Student: An arginine sits on a strand in the middle of this site, offering a binder both a charged side chain and a stretch of backbone. It belongs to a bacterial periplasmic or secreted lipoprotein, and the binder is a nanobody.

The target sequence is MKPISGKELSRAVERRGWELLRVAGSHHIYGKQGSVVRLSIPIHGNTPLKTGLLRHLMKMAEVGEDEI

The starting nanobody, numbered sequentially along its chain, is EVQLVESGGGVVQPGGSLRLSCAASGFTFRDYEMSWVRQAPGKGPEWVSSIEAYSGDTLYADSVKGRFTISRDNSKNTLYLQMNSLRPEDTALYYCARDEEHGGVTTMAVSSQGTLVTVSS

A model of the two together, with the target as the first chain:
Amino acid sequence: MKPISGKELSRAVERRGWELLRVAGSHHIYGKQGSVVRLSIPIHGNTPLKTGLLRHLMKMAEVGEDEI
Amino acid sequence: EVQLVESGGGVVQPGGSLRLSCAASGFTFRDYEMSWVRQAPGKGPEWVSSIEAYSGDTLYADSVKGRFTISRDNSKNTLYLQMNSLRPEDTALYYCARDEEHGGVTTMAVSSQGTLVTVSS
């Protein structure tokens, strides 16, 4: 799995229709119309997300590895 | 057993107001973020609003911002949704939900009943 930052993941989920709802500290909170799920993406400059967190967020956002 | 019971729905004209209530039991209400979700006929569920447990910070879907207000009364284990300037597209079955977070993702445990809001002239 390619290591990516929270900023890179944010762009990918936005392309899939997720919208930024709120910024809570370092976390950007996303939602999507038609979904009850919310994503909390940590933003720390260009620091890559932990692999487990990245995989989980991608699964719930329905973002494939070819989109990052 | 977690129980959430909604009330306050009804029929109202466009531009009208309603206040929904959600009575919670079976868990420590004050410790949980709570949400309102709605489901319009023939559509999937849509998140509407959330309120955090301790900070009281609120979040709203863009479609309801400025018109709806979420609040809570921890002494009564009750969640509220004040809905103003209602539109026909707000017609839906409204559910309250206890938010559950796993690894940066929030999902919801919702009741099976909900309260119906119908906005029509």
């Amino acid at each position: 799995m390619k290591p990516i930052s929270g900023k890179e993941l944010s762009r990918a989920v936005e392309r899939r229709g997720w919208e930024l709802l709120r910024v809570a500290g370092s976390h950007h909170i996303y939602g999507k119309q038609g979904s009850v799920v919310r994503l909390s993406i940590p933003i720390h400059g260009n620091t890559p997300l932990k692999t487990g967190l990245l995989r989980h967020l991608m699964k719930m956002a329905e973002v494939g590895e070819d989109e990052i | 057993e977690v129980q959430l019971v909604e009330s306050g729905g009804g029929v109202v004209q466009p531009g009208g107001s309603l206040r929904l209530s959600c009575a919670a039991s079976g868990f420590t209400f004050r410790d949980y973020e709570m949400s309102w979700v709605r489901q319009a006929p023939g559509k999937g569920p849509e998140w509407v609003s959330s309120i955090e447990a301790y900070s009281g910070d609120t979040l709203y879907a863009d479609s309801v911002k400025g018109r709806f207000t979420i609040s809570r009364d921890n002494s009564k284990n009750t969640l509220y949704l004040q809905m103003n300037s209602l539109r026909p597209e707000d017609t839906a079955l409204y559910y309250c939900a206890r938010d559950e977070e796993h690894g940066g993702v929030t999902t919801m445990a919702v009741s099976s009943q909900g309260t119906l809001v119908t906005v029509s002239s």

How should I read the results?

Tutor: Structures and binding outcomes alike are computer predictions, not measurements. Each mutant is built from the best design so far and compared with it.

Student: Does T106Y, in the binder's CDR3 loop, weaken the interaction?

Tutor: No, the predicted interaction is essentially unaffected. Neither the start nor this mutant is placed reliably on the target, so I can't say what the added ring touches. Thr106 stays.

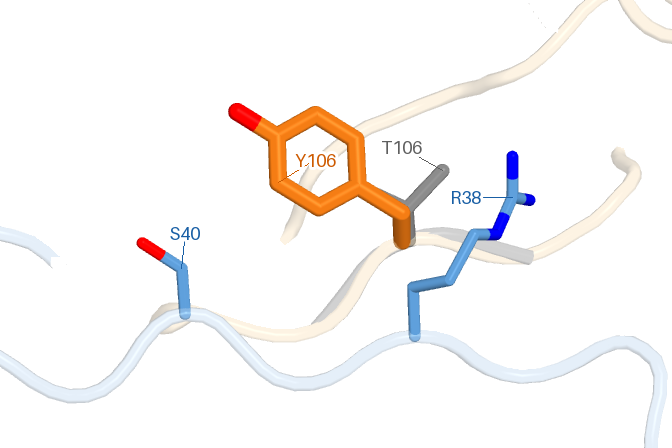
T106Y near target Arg38 and Ser40, with the old side chain gray, the new one orange and target residues blue. In every panel, a dashed line is a polar contact in that particular model; the description keeps to bonds found in a majority of the models.

Student: After V105E, next door, does binding go down?

Tutor: Yes, predicted binding goes down. A charge may be unwelcome in place of a small hydrophobic group, but the pose is too uncertain to show why.

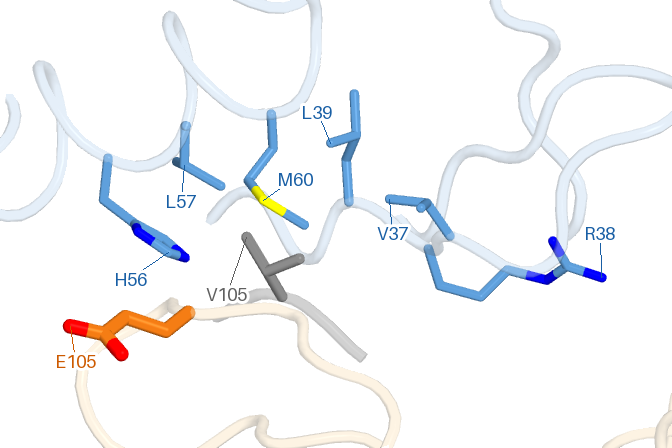
V105E with target residues including Leu39, His56 and Met60.

Student: Does V105M make the binder stickier?

Tutor: No, it is predicted to be less sticky. Methionine is hydrophobic too, so greasiness alone seems insufficient, though the contacts remain unresolved.

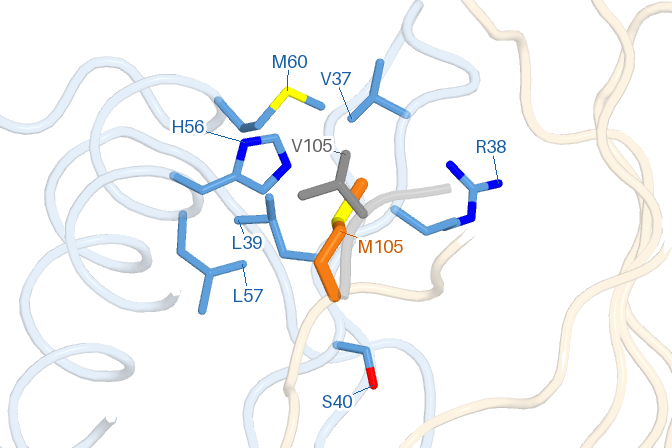
V105M with target residues including His56, Leu57 and Met60.

Student: Does V105L weaken the interaction?

Tutor: Yes, the modelled interaction weakens, again without a dependable pose. All three replacements are longer than valine and lack its branch beside the backbone, so perhaps its compact shape matters. Val105 stays.

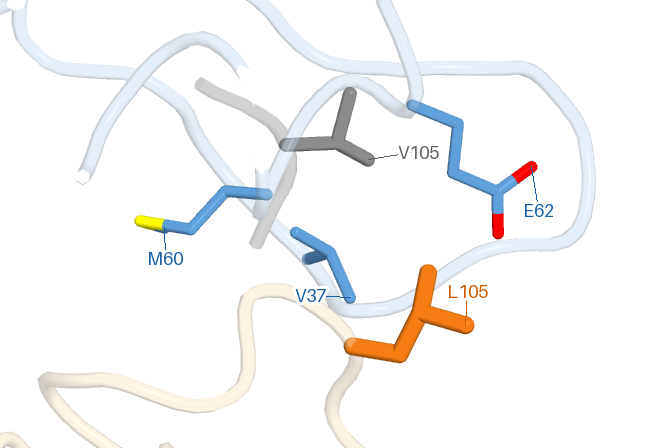
V105L near target Val37, Met60 and Glu62, with the old binder laid onto the new pose.

Student: Does binding drop with L59Y, just past CDR2?

Tutor: No, computed binding stays level. The tyrosine rests against target Arg22, but leucine's placement is uncertain, so that may not be an added contact. Leu59 is kept.

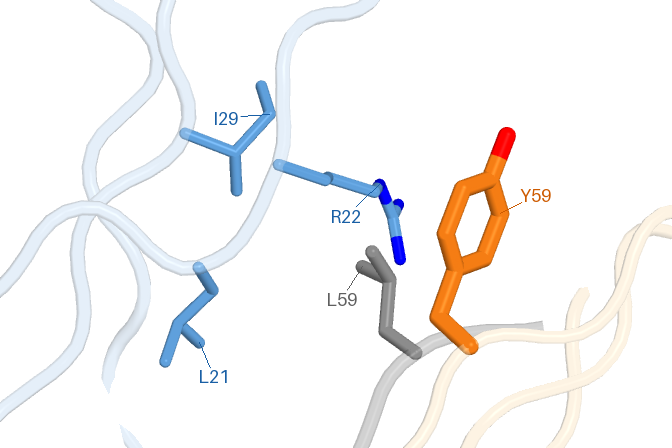
L59Y beside target Leu21, Arg22 and Ile29.

Student: Back in CDR3, does G104S make the binder stickier?

Tutor: No, less sticky, according to the prediction. There are no trustworthy contacts to explain it, although even serine restricts a backbone more than glycine does.

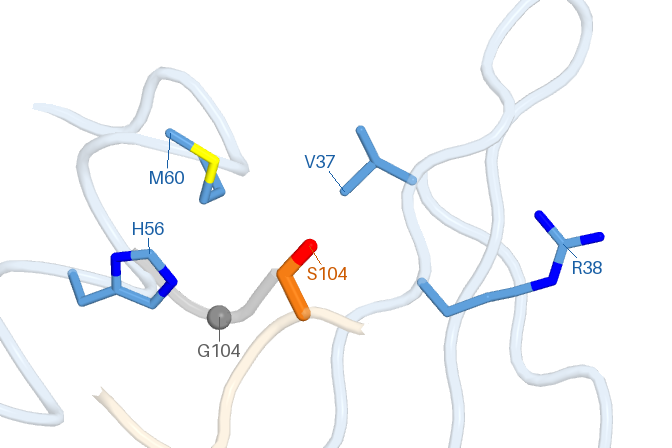
G104S near target Val37, Arg38, His56 and Met60, with the old binder laid onto the new pose.

Student: Does G104D weaken the interaction?

Tutor: Yes, it is predicted to weaken it. Aspartate adds both bulk and charge, and the uncertain pose can't separate their effects.

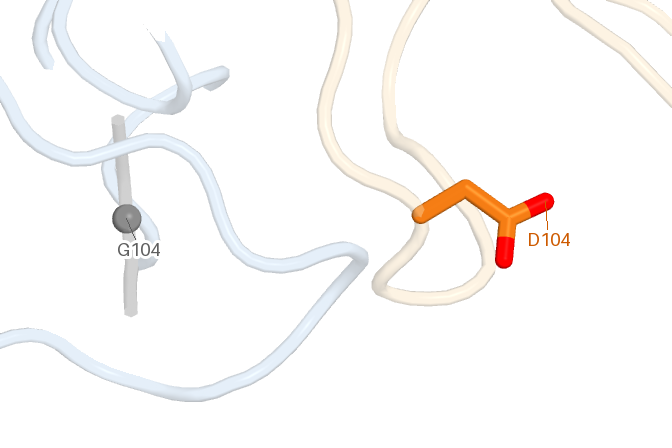
G104D, with the old binder laid onto the new pose and no target residue close enough to draw.

Student: And with G104V, does binding go down?

Tutor: Yes, predicted binding falls, with the pose still unsettled. Polar, charged and hydrophobic replacements all lose, suggesting that the loop needs glycine's flexibility or tiny size. Gly104 stays.

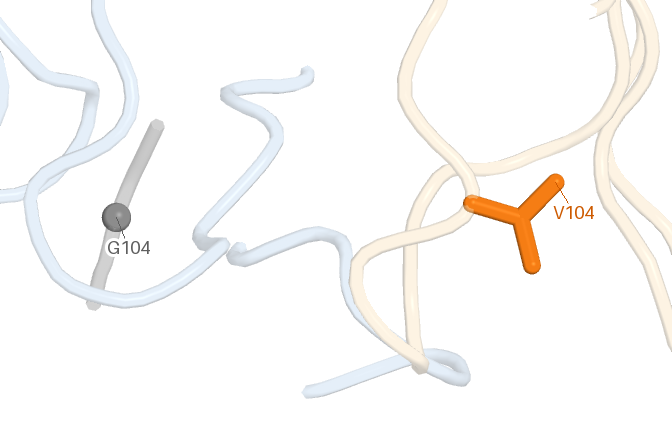
G104V, with the old binder overlaid on the new pose and no target residue within drawing range.

Student: Does E101K, in the same loop, make the binder stickier?

Tutor: Yes, it is predicted to be stickier, and this becomes the best design so far. The complex now has a credible pose, yet Lys101 makes no lasting contact with the target. Reversing the charge may influence the loop's shape, but the contacts don't explain the gain.

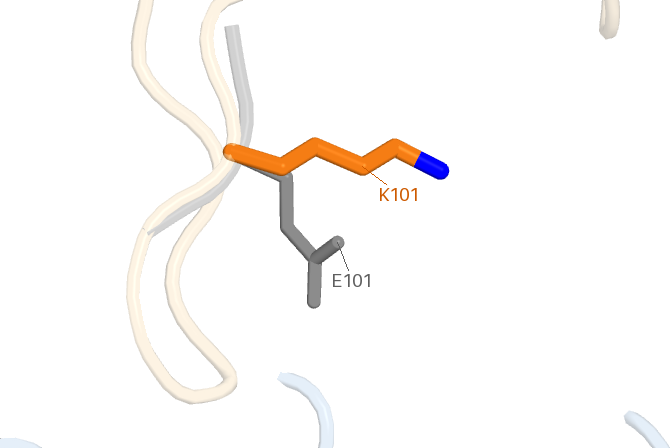
E101K, with no target residue close enough to draw.

Student: With Lys101 carried forward, does D57A in CDR2 weaken the interaction?

Tutor: Yes, the computed interaction weakens. Binder Asp57 lies against target Arg22 and forms a salt bridge with it. Alanine, short and uncharged, keeps neither contact, which probably explains the loss.

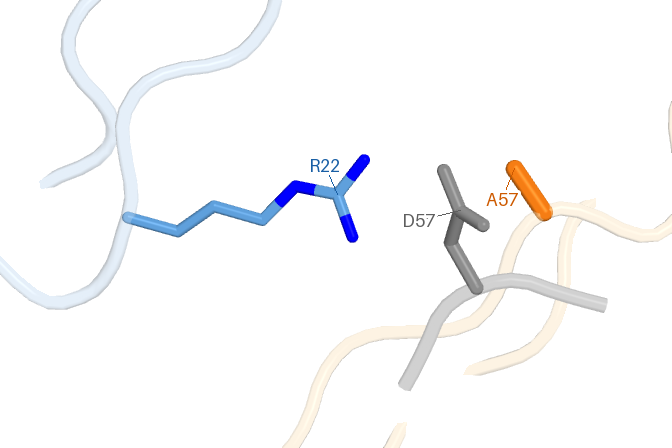
D57A beside target Arg22.

Student: After H102E in CDR3, does binding go down?

Tutor: No, it stays level in the prediction. Binder His102 leans on target His56 and hydrogen-bonds to it through its own backbone. Glutamate loses the packing but keeps the bond, so the side chain seems secondary here. His102 is retained.

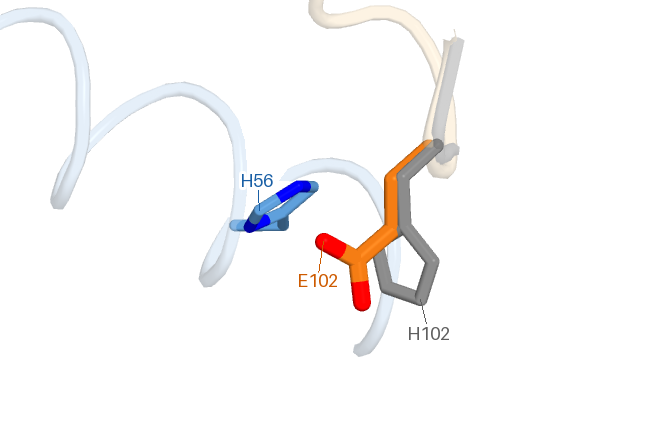
H102E beside target His56.

Student: Does E33S, in CDR1, make the binder stickier?

Tutor: No, the modelled binder is less sticky. Its Glu33 forms a salt bridge with target Arg38, the arginine you began with. Serine is neutral and shorter, with no stable hold on the target, so the missing charge pair is the likely cause.

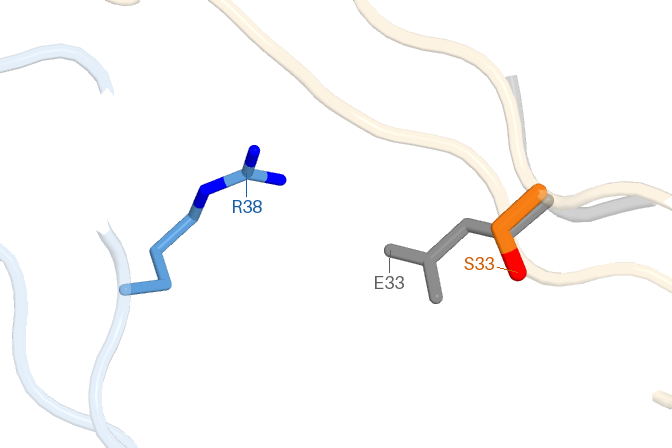
E33S beside target Arg38.

Student: Does M108P, late in CDR3, weaken the interaction?

Tutor: No, the predicted interaction tightens greatly, making this the best design so far. Both residues sit against target Val36. Elsewhere, binder Leu59 gains contact with target Ile29, while binder Val37 loses contact with target Val36. Proline's ring restricts the backbone, so it may hold the loop in a shape that fits.

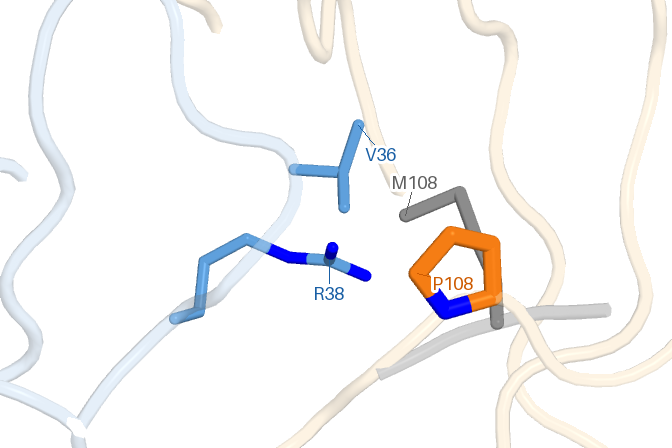
M108P near target Val36 and Arg38.

Student: With Lys101 and Pro108 in place, does T106W lower binding?

Tutor: Yes, predicted binding goes down. Either residue packs against target Arg38 and shares a backbone-to-backbone hydrogen bond with it, and binder Thr107 even gains contact with target Val37. Those contacts don't account for the loss. Thr106 stays.

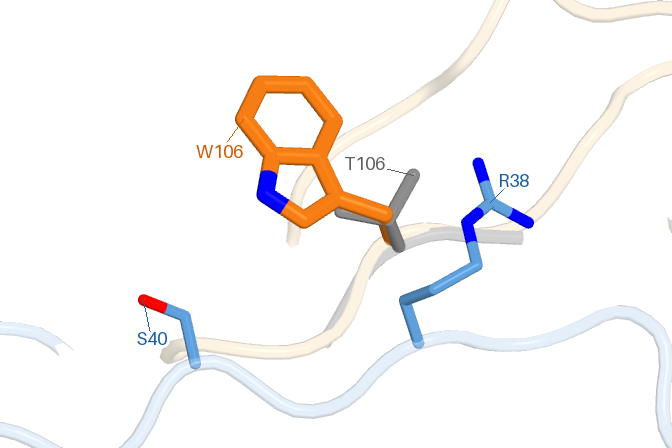
T106W near target Arg38 and Ser40.

Student: Does P108L make the binder stickier?

Tutor: No, it is expected to be less sticky. Leucine still touches target Val36, as proline does, which supports the idea that proline contributes through backbone shape.

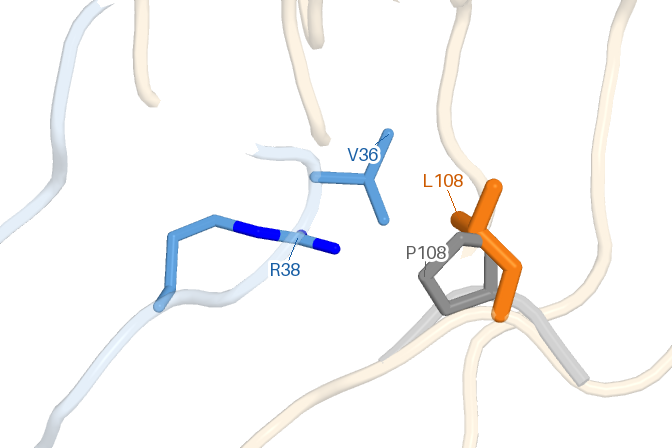
P108L near target Val36 and Arg38.

Student: Does R30Y, in CDR1, weaken the interaction?

Tutor: No, the computed interaction is essentially unchanged, and Arg30 stays. Neither residue engages the target consistently. The hydrogen bond from binder Ser35 to target Arg38 disappears, hinting that this bond alone counts for little.

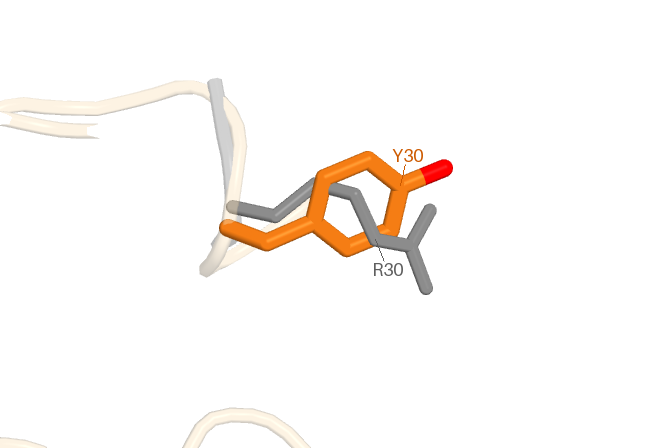
R30Y, with no target residue close enough to draw.

Student: After S35R in the binder's framework, does binding go down?

Tutor: Yes, predicted binding falls sharply. Binder Ser35 hydrogen-bonds to target Arg38, whereas arginine bonds to the backbone of target Val36 and brings its positive charge close to Arg38. Repulsion and crowding are plausible causes. Other contacts shift too: binder Glu52 gains a salt bridge with target Arg22, binder Leu59 trades target Ile29 for Leu21, and binder Trp47 loses its packing against target Val36.

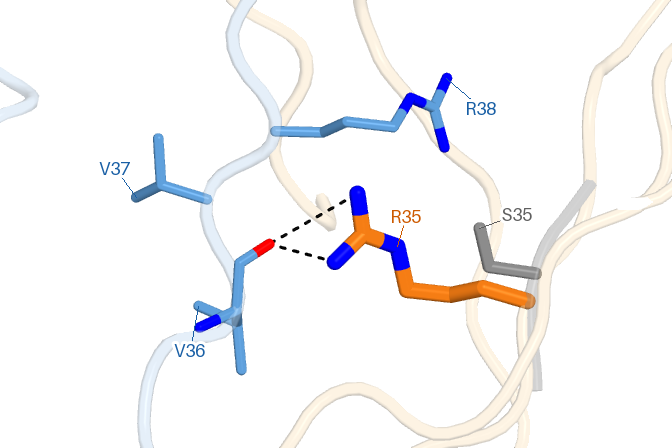
S35R near target Val36, Val37 and Arg38.

Student: Does P108N make the binder stickier?

Tutor: No, it is predicted to be far less sticky. Asparagine still meets target Val36, but binder Val37 returns to that residue and binder Leu59 leaves target Ile29, undoing the shifts that came with proline. Losing the ring's restraint while putting a polar amide against a hydrophobic side chain may cost twice over.

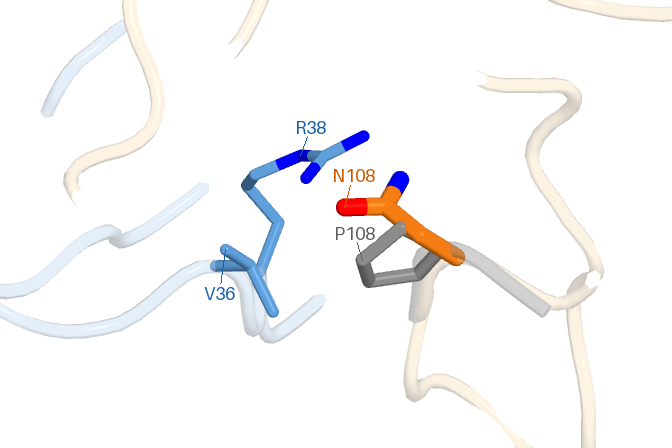
P108N near target Val36 and Arg38.

Student: Which design comes out best overall?

Tutor: The one carrying E101K and M108P. Its predicted binding is far better than the start's, and its interface is modelled with confidence.

Its sequence is EVQLVESGGGVVQPGGSLRLSCAASGFTFRDYEMSWVRQAPGKGPEWVSSIEAYSGDTLYADSVKGRFTISRDNSKNTLYLQMNSLRPEDTALYYCARDEKHGGVTTPAVSSQGTLVTVSS

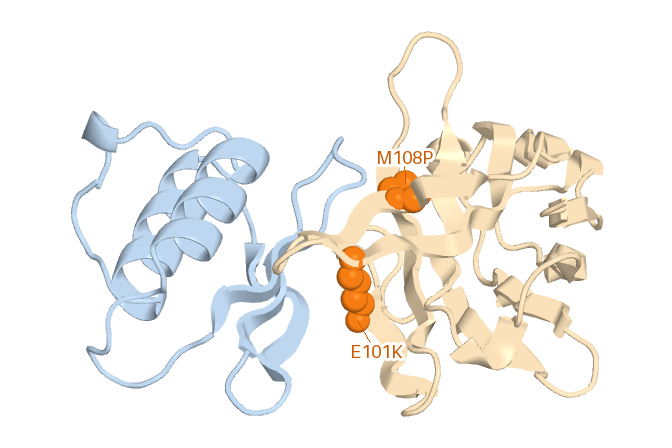
The whole final complex, with the target pale blue, the binder pale orange and the side chains changed by E101K and M108P as orange spheres.

Student: So what does this target want from a binder?

Tutor: The predictions favor acidic partners for two arginines on the target's strands. Binder Glu33 and Asp99 form salt bridges with Arg38, with the binder's small Ser35 adding a hydrogen bond, and binder Asp57 pairs with Arg22. Substitutions support the roles of Glu33 and Asp57, while that of Asp99 rests on the modelled structure alone.

They also favor a CDR3 that pairs backbone to backbone with a target strand, binder Gly104 with Ser40 and binder Thr106 with Arg38. Between them, the compact Val105 fits against His56 and Met60 on the target's helix. Binder Pro108, Pro45 and Trp47 gather around target Val36, and binder Leu59 lies across target Arg22 and Ile29. Proline is the best residue tried at 108, and lysine beats glutamate at 101 without a steady contact.

On the binder, the predictions argue against arginine at 35, stripping the acid from 33 or 57, adding a side chain at 104, lengthening the one at 105, tryptophan at 106 and replacing Pro108.